The target was the bifunctional aldehyde dehydrogenase/enoyl-CoA hydratase from Ferrimicrobium.

Target sequence, possibly a single domain: MPTKFFEDYTVGEEAKYGPIEVDSASMIEFARQWDPQPFHVDPIAARTSMYGGIIASGWFTCALAMRTLVVNYLSPESSLGSPGLDSLKWLAPVRAGDELWLHCVVLEARPSHSKPDRGILKTNIELSSATGQLVLSMVATNFVLRRHDPS

Starting nanobody, numbered sequentially rather than by an antibody scheme: QVQLAESGGGLVQAGGSLRLSCAASGRIESFVTLGWFRQAPGKERDFVAGIIINTDVPYYADSVKGRFTITRDNYKNTLYLQMDSLKPEDTAVYYCKGALASYDGKSLPPVWGQGTLVTVSS

Folding the sequences together gives this model.
């Protein structure tokens, strides 16, 4: 994978990544540890819920998105982490066996005033099912090293 | 498949304004993004402005930020680009582009309009 530095991100650039497979065992194990609500872990409770069966934790869906971003969109050599999200919405259930697609749009890319070795990247991130249904939407900010810092 | 058609290009003096329209043949909600690109003679096609359809969030190239405004009208299925404080370097063919969601494990190609010429005289 070619390393990307801040200068390699251009406002308006779009990328699509996938398919992202929702593995049943991983989905349920995540929920047992981190989000053990009955409709995420208990088939009987989930079947009688409004979901009609087990659905993924929303945080697992975020983890799938984050892994995809780490592998395809960010570079370990230049990524300096994130101050947070402007927004995060879970818009539809995610189920074992689903195949998801991540759509990234660079909304903003600007040099950091306080830390001249890096830039500030803002990304619109949408995760959709194989049928095109939107399941997750978020706007994330990331700090990314510049290729060349004159300071 | 939804088609895109631009209009509103023309000749305008530097400092002037122009409004471009991009009419969709169907519902613009079928796109993930809608936006404008431009191509000056001998240059690559460059991003100008876009909008995230699901959230109505606009985003702009640095060269046009503060001068151009992107909007949409879902009732008319039309995307607009209001261009103010025009400069000779804004001279280009302007294209409307729509990005589609992926289906059945395949990424669908974007939809492009035919382009509309904007000439900014000094």
């Amino acid at each position: 994978m070619p390393t990307k530095f801040f200068e390699d991100y251009t406002v308006g650039e779009e990328a699509k990544y996938g398919p992202i497979e929702v593995d049943s065992a991983s989905m349920i194990e995540f929920a047992r540890q981190w989000d053990p609500q009955p409709f995420h872990v208990d088939p009987i409770a989930a079947r009688t819920s409004m979901y009609g069966g087990i659905i993924a934790s929303g945080w697992f869906t975020c983890a799938l998105a984050m892994r995809t971003l780490v592998v395809n969109y960010l570079s370990p050599e230049s990524s300096l982490g994130s101050p947070g999200l402007d927004s995060l919405k879970w818009l539809a259930p995610v189920r074992a066996g689903d195949e998801l697609w991540l759509h990234c749009v660079v909304l903003e890319a600007r040099p950091s005033h306080s830390k001249p070795d890096r830039g500030i990247l803002k990304t619109n991130i949408e995760l959709s099912s194989a049928t095109g249904q939107l399941v997750l939407s978020m706007v994330a900010t990331n700090f990314v090293l510049r290729r060349h810092d004159p300071s | 498949q939804v088609q895109l058609a631009e209009s509103g290009g023309g000749l305008v003096q530097a400092g002037g304004s122009l409004r471009l329209s991009c009419a969709a043949s169907g519902r613009i909600e079928s796109f993930v993004t809608l936006g404008w690109f431009r191509q000056a003679p001998g240059k690559e096609r460059d991003f100008v402005a876009g909008i995230i359809i699901n959230t109505d969030v606009p985003y702009y190239a640095d060269s046009v930020k503060g001068r151009f405004t992107i909007t949409r009208d879902n009732y008319k299925n039309t995307l607009y680009l209001q261009m103010d404080s025009l400069k000779p370097e804004d001279t280009a063919v302007y294209y409307c582009k729509g990005a589609l969601a992926s289906y059945d494990g395949k990424s669908l190609p974007p939809v492009w309009g035919q382009g509309t010429l904007v000439t900014v005289s000094s």

All structures and binding changes described here were computed, and none was measured in the lab.

## Variant 1: Y59->F + L100->I

The sequence containing Y59->F + L100->I was predicted to bind more loosely than the starting nanobody, which remained the baseline. In CDR2, phenylalanine lay against target G12, V105 and L107 as tyrosine had, despite lacking its hydroxyl. In CDR3, the backbone of L100 had hydrogen-bonded to target K16, whereas I100 made no lasting contact. This pair alone could not show which swap was responsible.

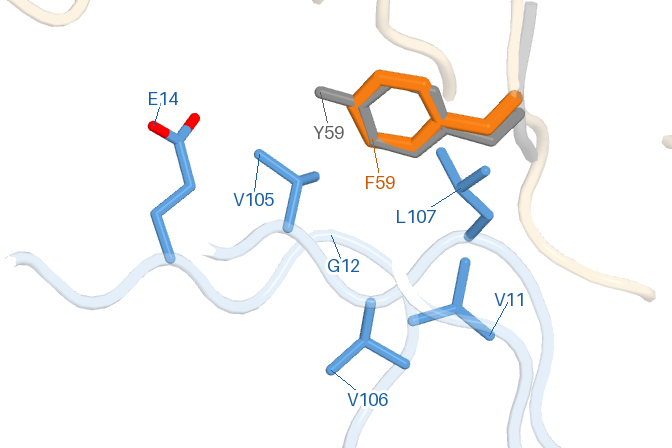
Y59->F near target G12, V105 and L107, with the old side chain in gray, the new one in orange and target residues in blue. Each close-up shows one of several predicted models, with close polar atoms joined by dashes; the discussion ignores those that don't recur across predictions.

## Variant 2: G105->S

When G105->S was introduced, modelled binding held steady, and the swap was not kept. This CDR3 glycine had only grazed target W101, and serine found no consistent partner. Its small polar side chain apparently had little to offer at the fringe of the interface.

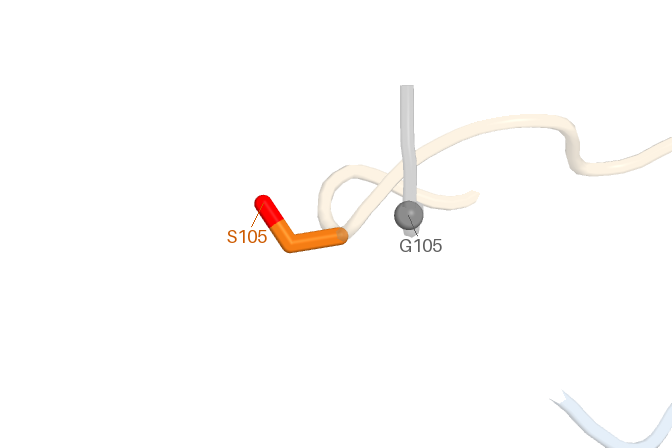
G105->S, with the old binder laid onto the new pose and no target residue near enough to draw.

## Variant 3: V32->L

Predicted affinity following V32->L turned out higher, and this variant became the baseline. Both residues at this CDR1 position rested against target H103, so the gain involved no new partner. Leucine reaches one carbon farther than valine and may have covered the histidine ring more fully.

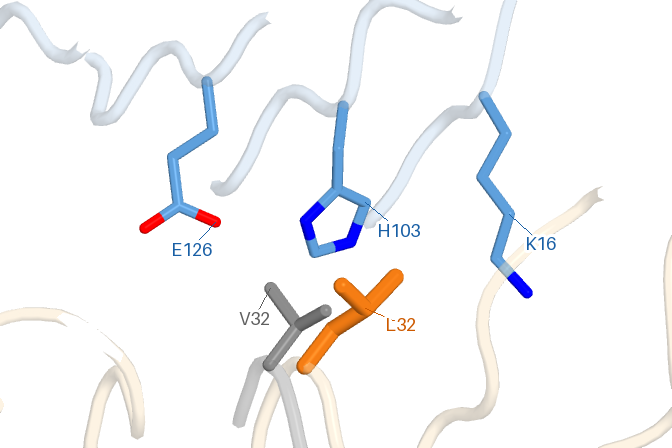
V32->L beside target K16, H103 and E126.

## Variant 4: S102->I

In the computational screen, S102->I was predicted to leave binding about level with the new baseline, so it was set aside. In CDR3, serine had brushed target K16 and W101. The larger, nonpolar isoleucine packed against target W101 and A130, and its backbone hydrogen-bonded to that of target G132.

Binder N54, G105 and S107 also gained hydrogen bonds, to target S137, A130 and K16 respectively. However, N54 lost its packing against target E126, as did binder Y103 against target A130 and G132. The gains and losses may have cancelled.

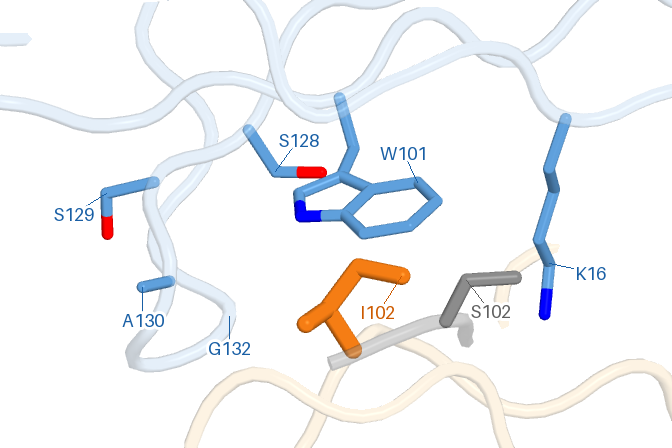
S102->I among target K16, W101, A130 and G132.

## Variant 5: S102->I + G105->S

The sequence containing S102->I + G105->S was predicted to bind about as tightly as the baseline, and neither swap was retained. I102 again met target W101 and A130, while S105 and binder D104 formed backbone hydrogen bonds with A130. Binder S107 and L108 gained contacts with target W101 and K16 respectively, but binder Y103 again gave up target A130 and G132. The loop seemed to have exchanged one arrangement for a comparable one.

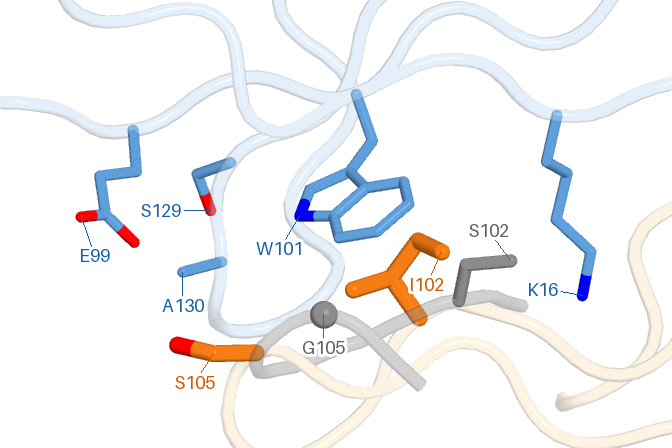
S102->I + G105->S near target K16, W101 and A130.

## Variant 6: A99->Y

With A99->Y introduced, computed binding stayed much the same, and the baseline stood. Alanine at this CDR3 position had scarcely reached target E14. Tyrosine lay against target E14, K16 and H103 and hydrogen-bonded to the K16 backbone. The contacts did not explain the lack of benefit, although covering charged residues with a large ring can carry a cost in displaced water.

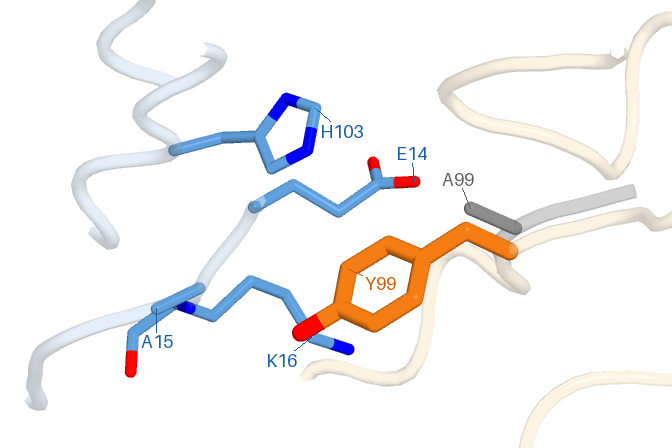
A99->Y beside target E14, A15, K16 and H103.

## Variant 7: L108->I

Modelled affinity following L108->I was essentially unchanged, so leucine stayed. Both isomers made only glancing contact with target K16 from CDR3. With so little of the residue engaged, moving its branch point probably mattered little.

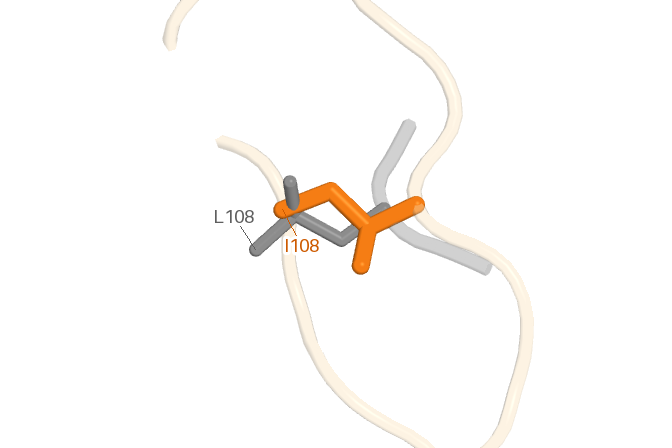
L108->I, with no target residue close enough to be shown.

## Variant 8: S102->G + G105->D

In the screen, S102->G + G105->D was predicted to weaken binding and was dropped. G102 only skimmed target K16, W101, H103, S128 and S129, and D105 lost glycine's faint contact with W101. Binder N54 traded packing against target E126 for a hydrogen bond to target S137, and binder K97 lost a salt bridge to target E14. Glycine may have loosened CDR3, but its effect could not be separated here from that of the added negative charge.

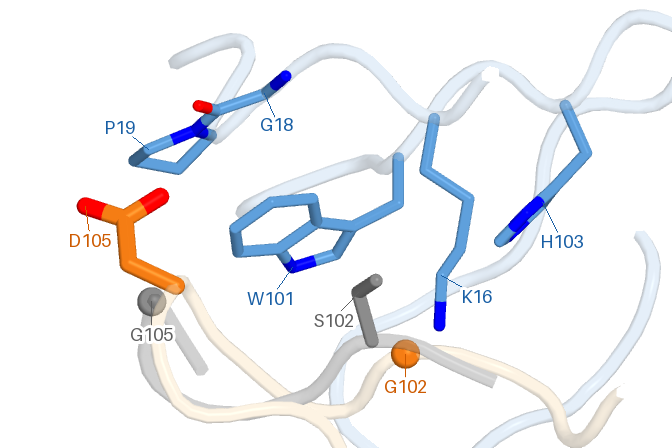
S102->G + G105->D near target K16, W101 and H103.

## Variant 9: L32->V + N54->L

The sequence containing L32->V + N54->L was predicted to bind far more loosely and was discarded. The first swap undid the earlier gain, though valine still touched target H103. In CDR2, N54 had hydrogen-bonded to target E126 and packed against both E126 and target L134. Leucine, whose side chain cannot donate a hydrogen bond, kept only L134.

Contacts shifted elsewhere too: binder Y103 lost target A130 and G132, while binder T33, D104 and L108 gained contacts. Placing a nonpolar group beside a glutamate plausibly added to the cost of the reversion.

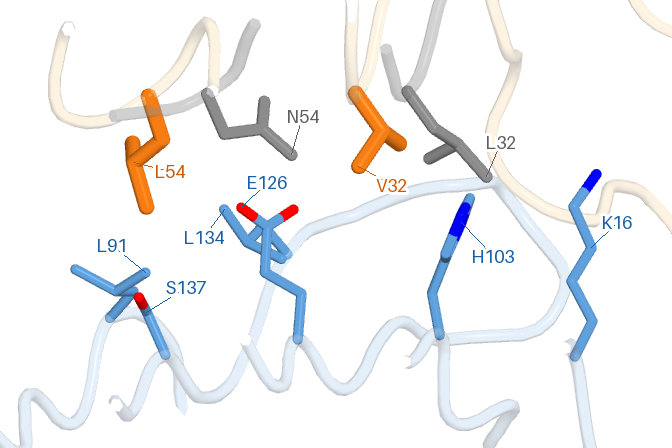
L32->V + N54->L with target H103, E126, L134 and S137.

## Variant 10: T33->N + I52->H

Introducing T33->N + I52->H gave much looser predicted binding, and the baseline was kept. T33 in CDR1 had packed against target E14 and hydrogen-bonded to it, while I52 in CDR2 had sat on target V105, L107 and N124. The variant could not be placed reliably, so its contacts were unknown. Asparagine may have missed threonine's bonding geometry, or the polar histidine ring may have suited the largely aliphatic patch poorly.

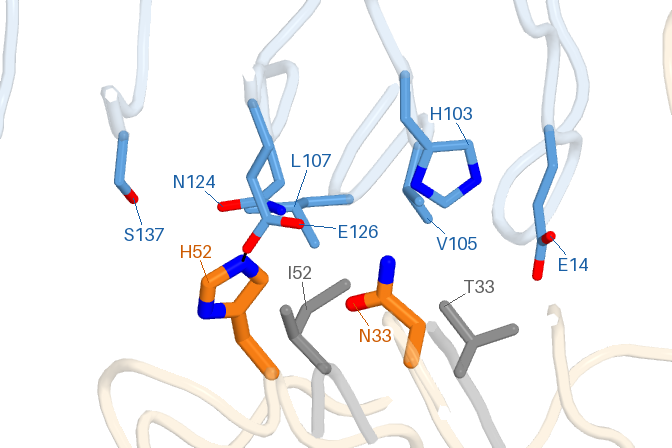
T33->N + I52->H with target E14, V105, L107 and N124.

## Variant 11: T33->P

Computed affinity following T33->P turned out far lower, and threonine was retained. Again no trustworthy pose emerged, but this time a single swap was responsible. Proline has no hydroxyl to offer target E14, lacks a backbone NH and restricts the chain's shape. Either the lost hydrogen bond or a distorted CDR1 could have caused the drop.

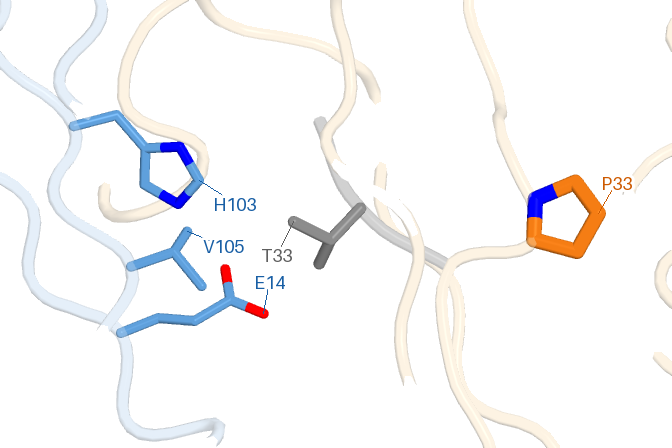
T33->P, with the variant laid onto the earlier design's pose, near target E14, H103 and V105.

## Variant 12: L100->I

In the screen, L100->I alone was predicted to leave binding about the same, and it was not adopted. The hydrogen bond to target K16 survived, as a bond made by the backbone can when the side chain changes, and binder L32 gained packing against K16. This suggested that the loss in variant 1 came from Y59->F or from the combination, although the baseline had since acquired L32.

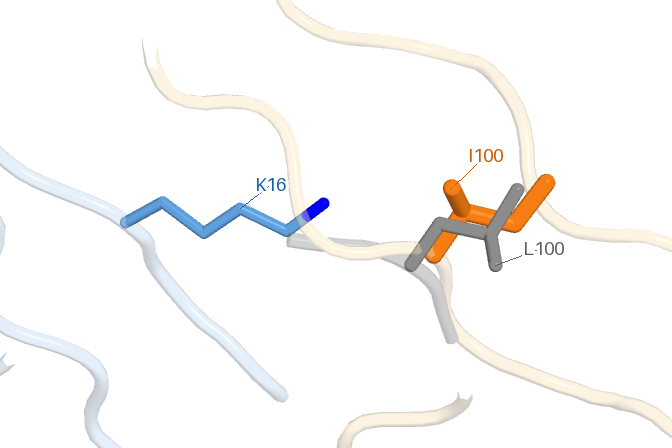
L100->I beside target K16.

## Variant 13: G105->D

The sequence containing G105->D was expected to bind with roughly unchanged tightness, and glycine stayed. Like serine before it, aspartate made no stable contact where glycine had grazed target W101. Since the charge was tolerated alone, the loss in variant 8 probably reflected S102->G or the two swaps acting together.

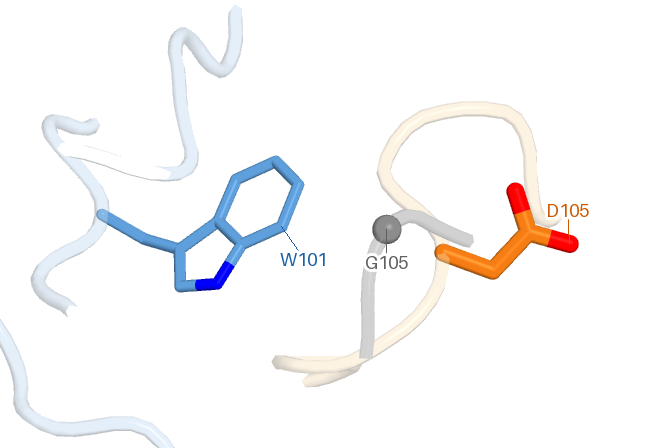
G105->D near target W101.

## Variant 14: I52->N + T55->K

When I52->N + T55->K was introduced, modelled binding became far looser, and both CDR2 swaps were rejected. I52 had covered target V105, L107 and N124, while T55 had lightly touched target N124, E126 and S137. No dependable pose was found for the variant. As in variant 10, a polar replacement for I52 may have sacrificed hydrophobic packing, but the long, charged lysine could also have contributed.

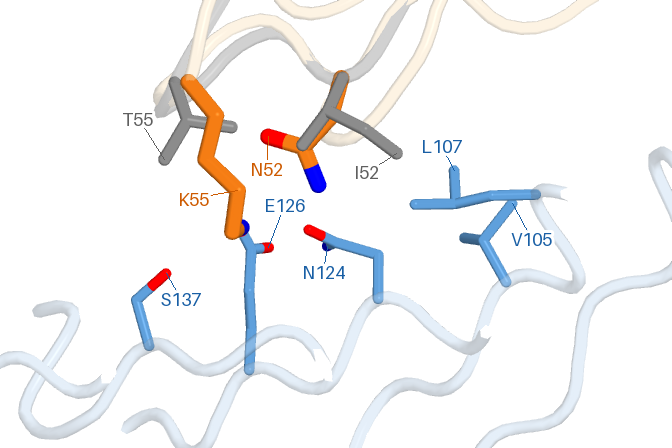
I52->N + T55->K, with the variant laid onto the earlier design's pose, near target V105, L107, N124, E126 and S137.

## Variant 15: A99->S + D104->G

Predicted affinity following A99->S + D104->G turned out higher, and both CDR3 swaps were kept. Serine hydrogen-bonded to target E14, which alanine had hardly reached. D104 had only brushed target W101, whereas G104 bonded through its backbone to the backbone of target A130.

Binder A101 and S107 gained packing against target G132 and W101 respectively. Binder N54 left target E126 for a hydrogen bond to target S137, and binder K97 lost its salt bridge to E14. A compact donor beside the glutamate and a more pliable loop may both have helped, but neither swap was tested alone.

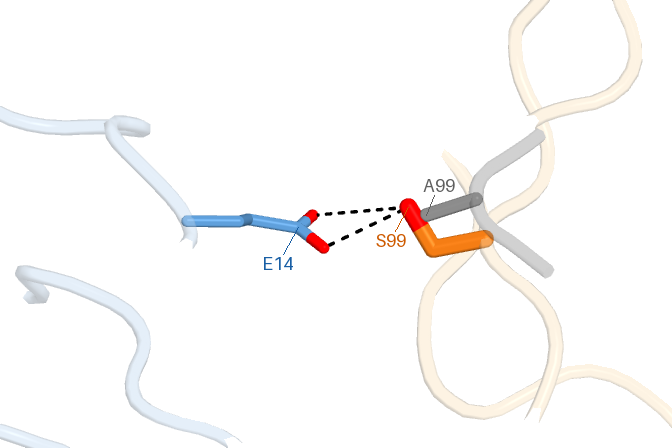
A99->S beside target E14.

## What the predictions favored

The best design overall carried V32->L + A99->S + D104->G. It was predicted to bind more tightly than the starting nanobody, with a confidently modelled interface.

Final sequence: QVQLAESGGGLVQAGGSLRLSCAASGRIESFLTLGWFRQAPGKERDFVAGIIINTDVPYYADSVKGRFTITRDNYKNTLYLQMDSLKPEDTAVYYCKGSLASYGGKSLPPVWGQGTLVTVSS

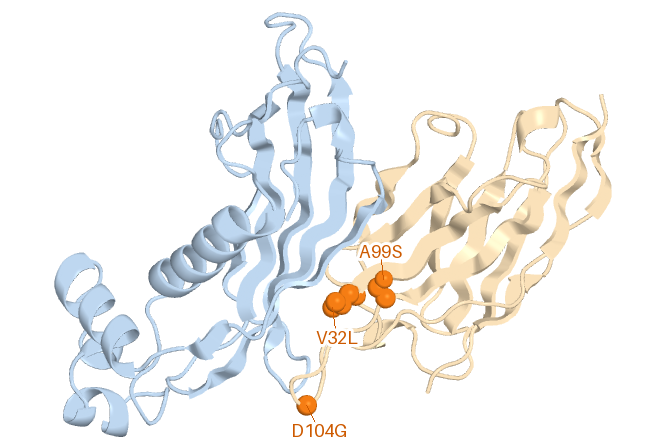
The whole final complex, with the target in pale blue, the binder in pale orange and the side chains changed from the start as orange spheres.

On the target's strands, the predictions favored hydrophobic packing: leucine at binder position 32 against target H103, and binder I52 and Y59 over target V105 and L107. Framework F47 extended this contact to target V11 and G12. Small hydrogen-bonding side chains suited the polar sites, with binder T33 and S99 at target E14, and binder N54 at target E126 or S137.

CDR3 contributed much through its backbone, with L100 and L108 bonding to target K16 and G104 to target A130, while its S102 and S107 packed against target W101. Extra bulk at binder positions 99, 102 and 105 brought no predicted gain, even when it added contacts. The predictions argued against proline at binder position 33 and, less directly because the swaps came in pairs, against polar residues at 52, leucine at 54, phenylalanine at 59 and glycine at 102.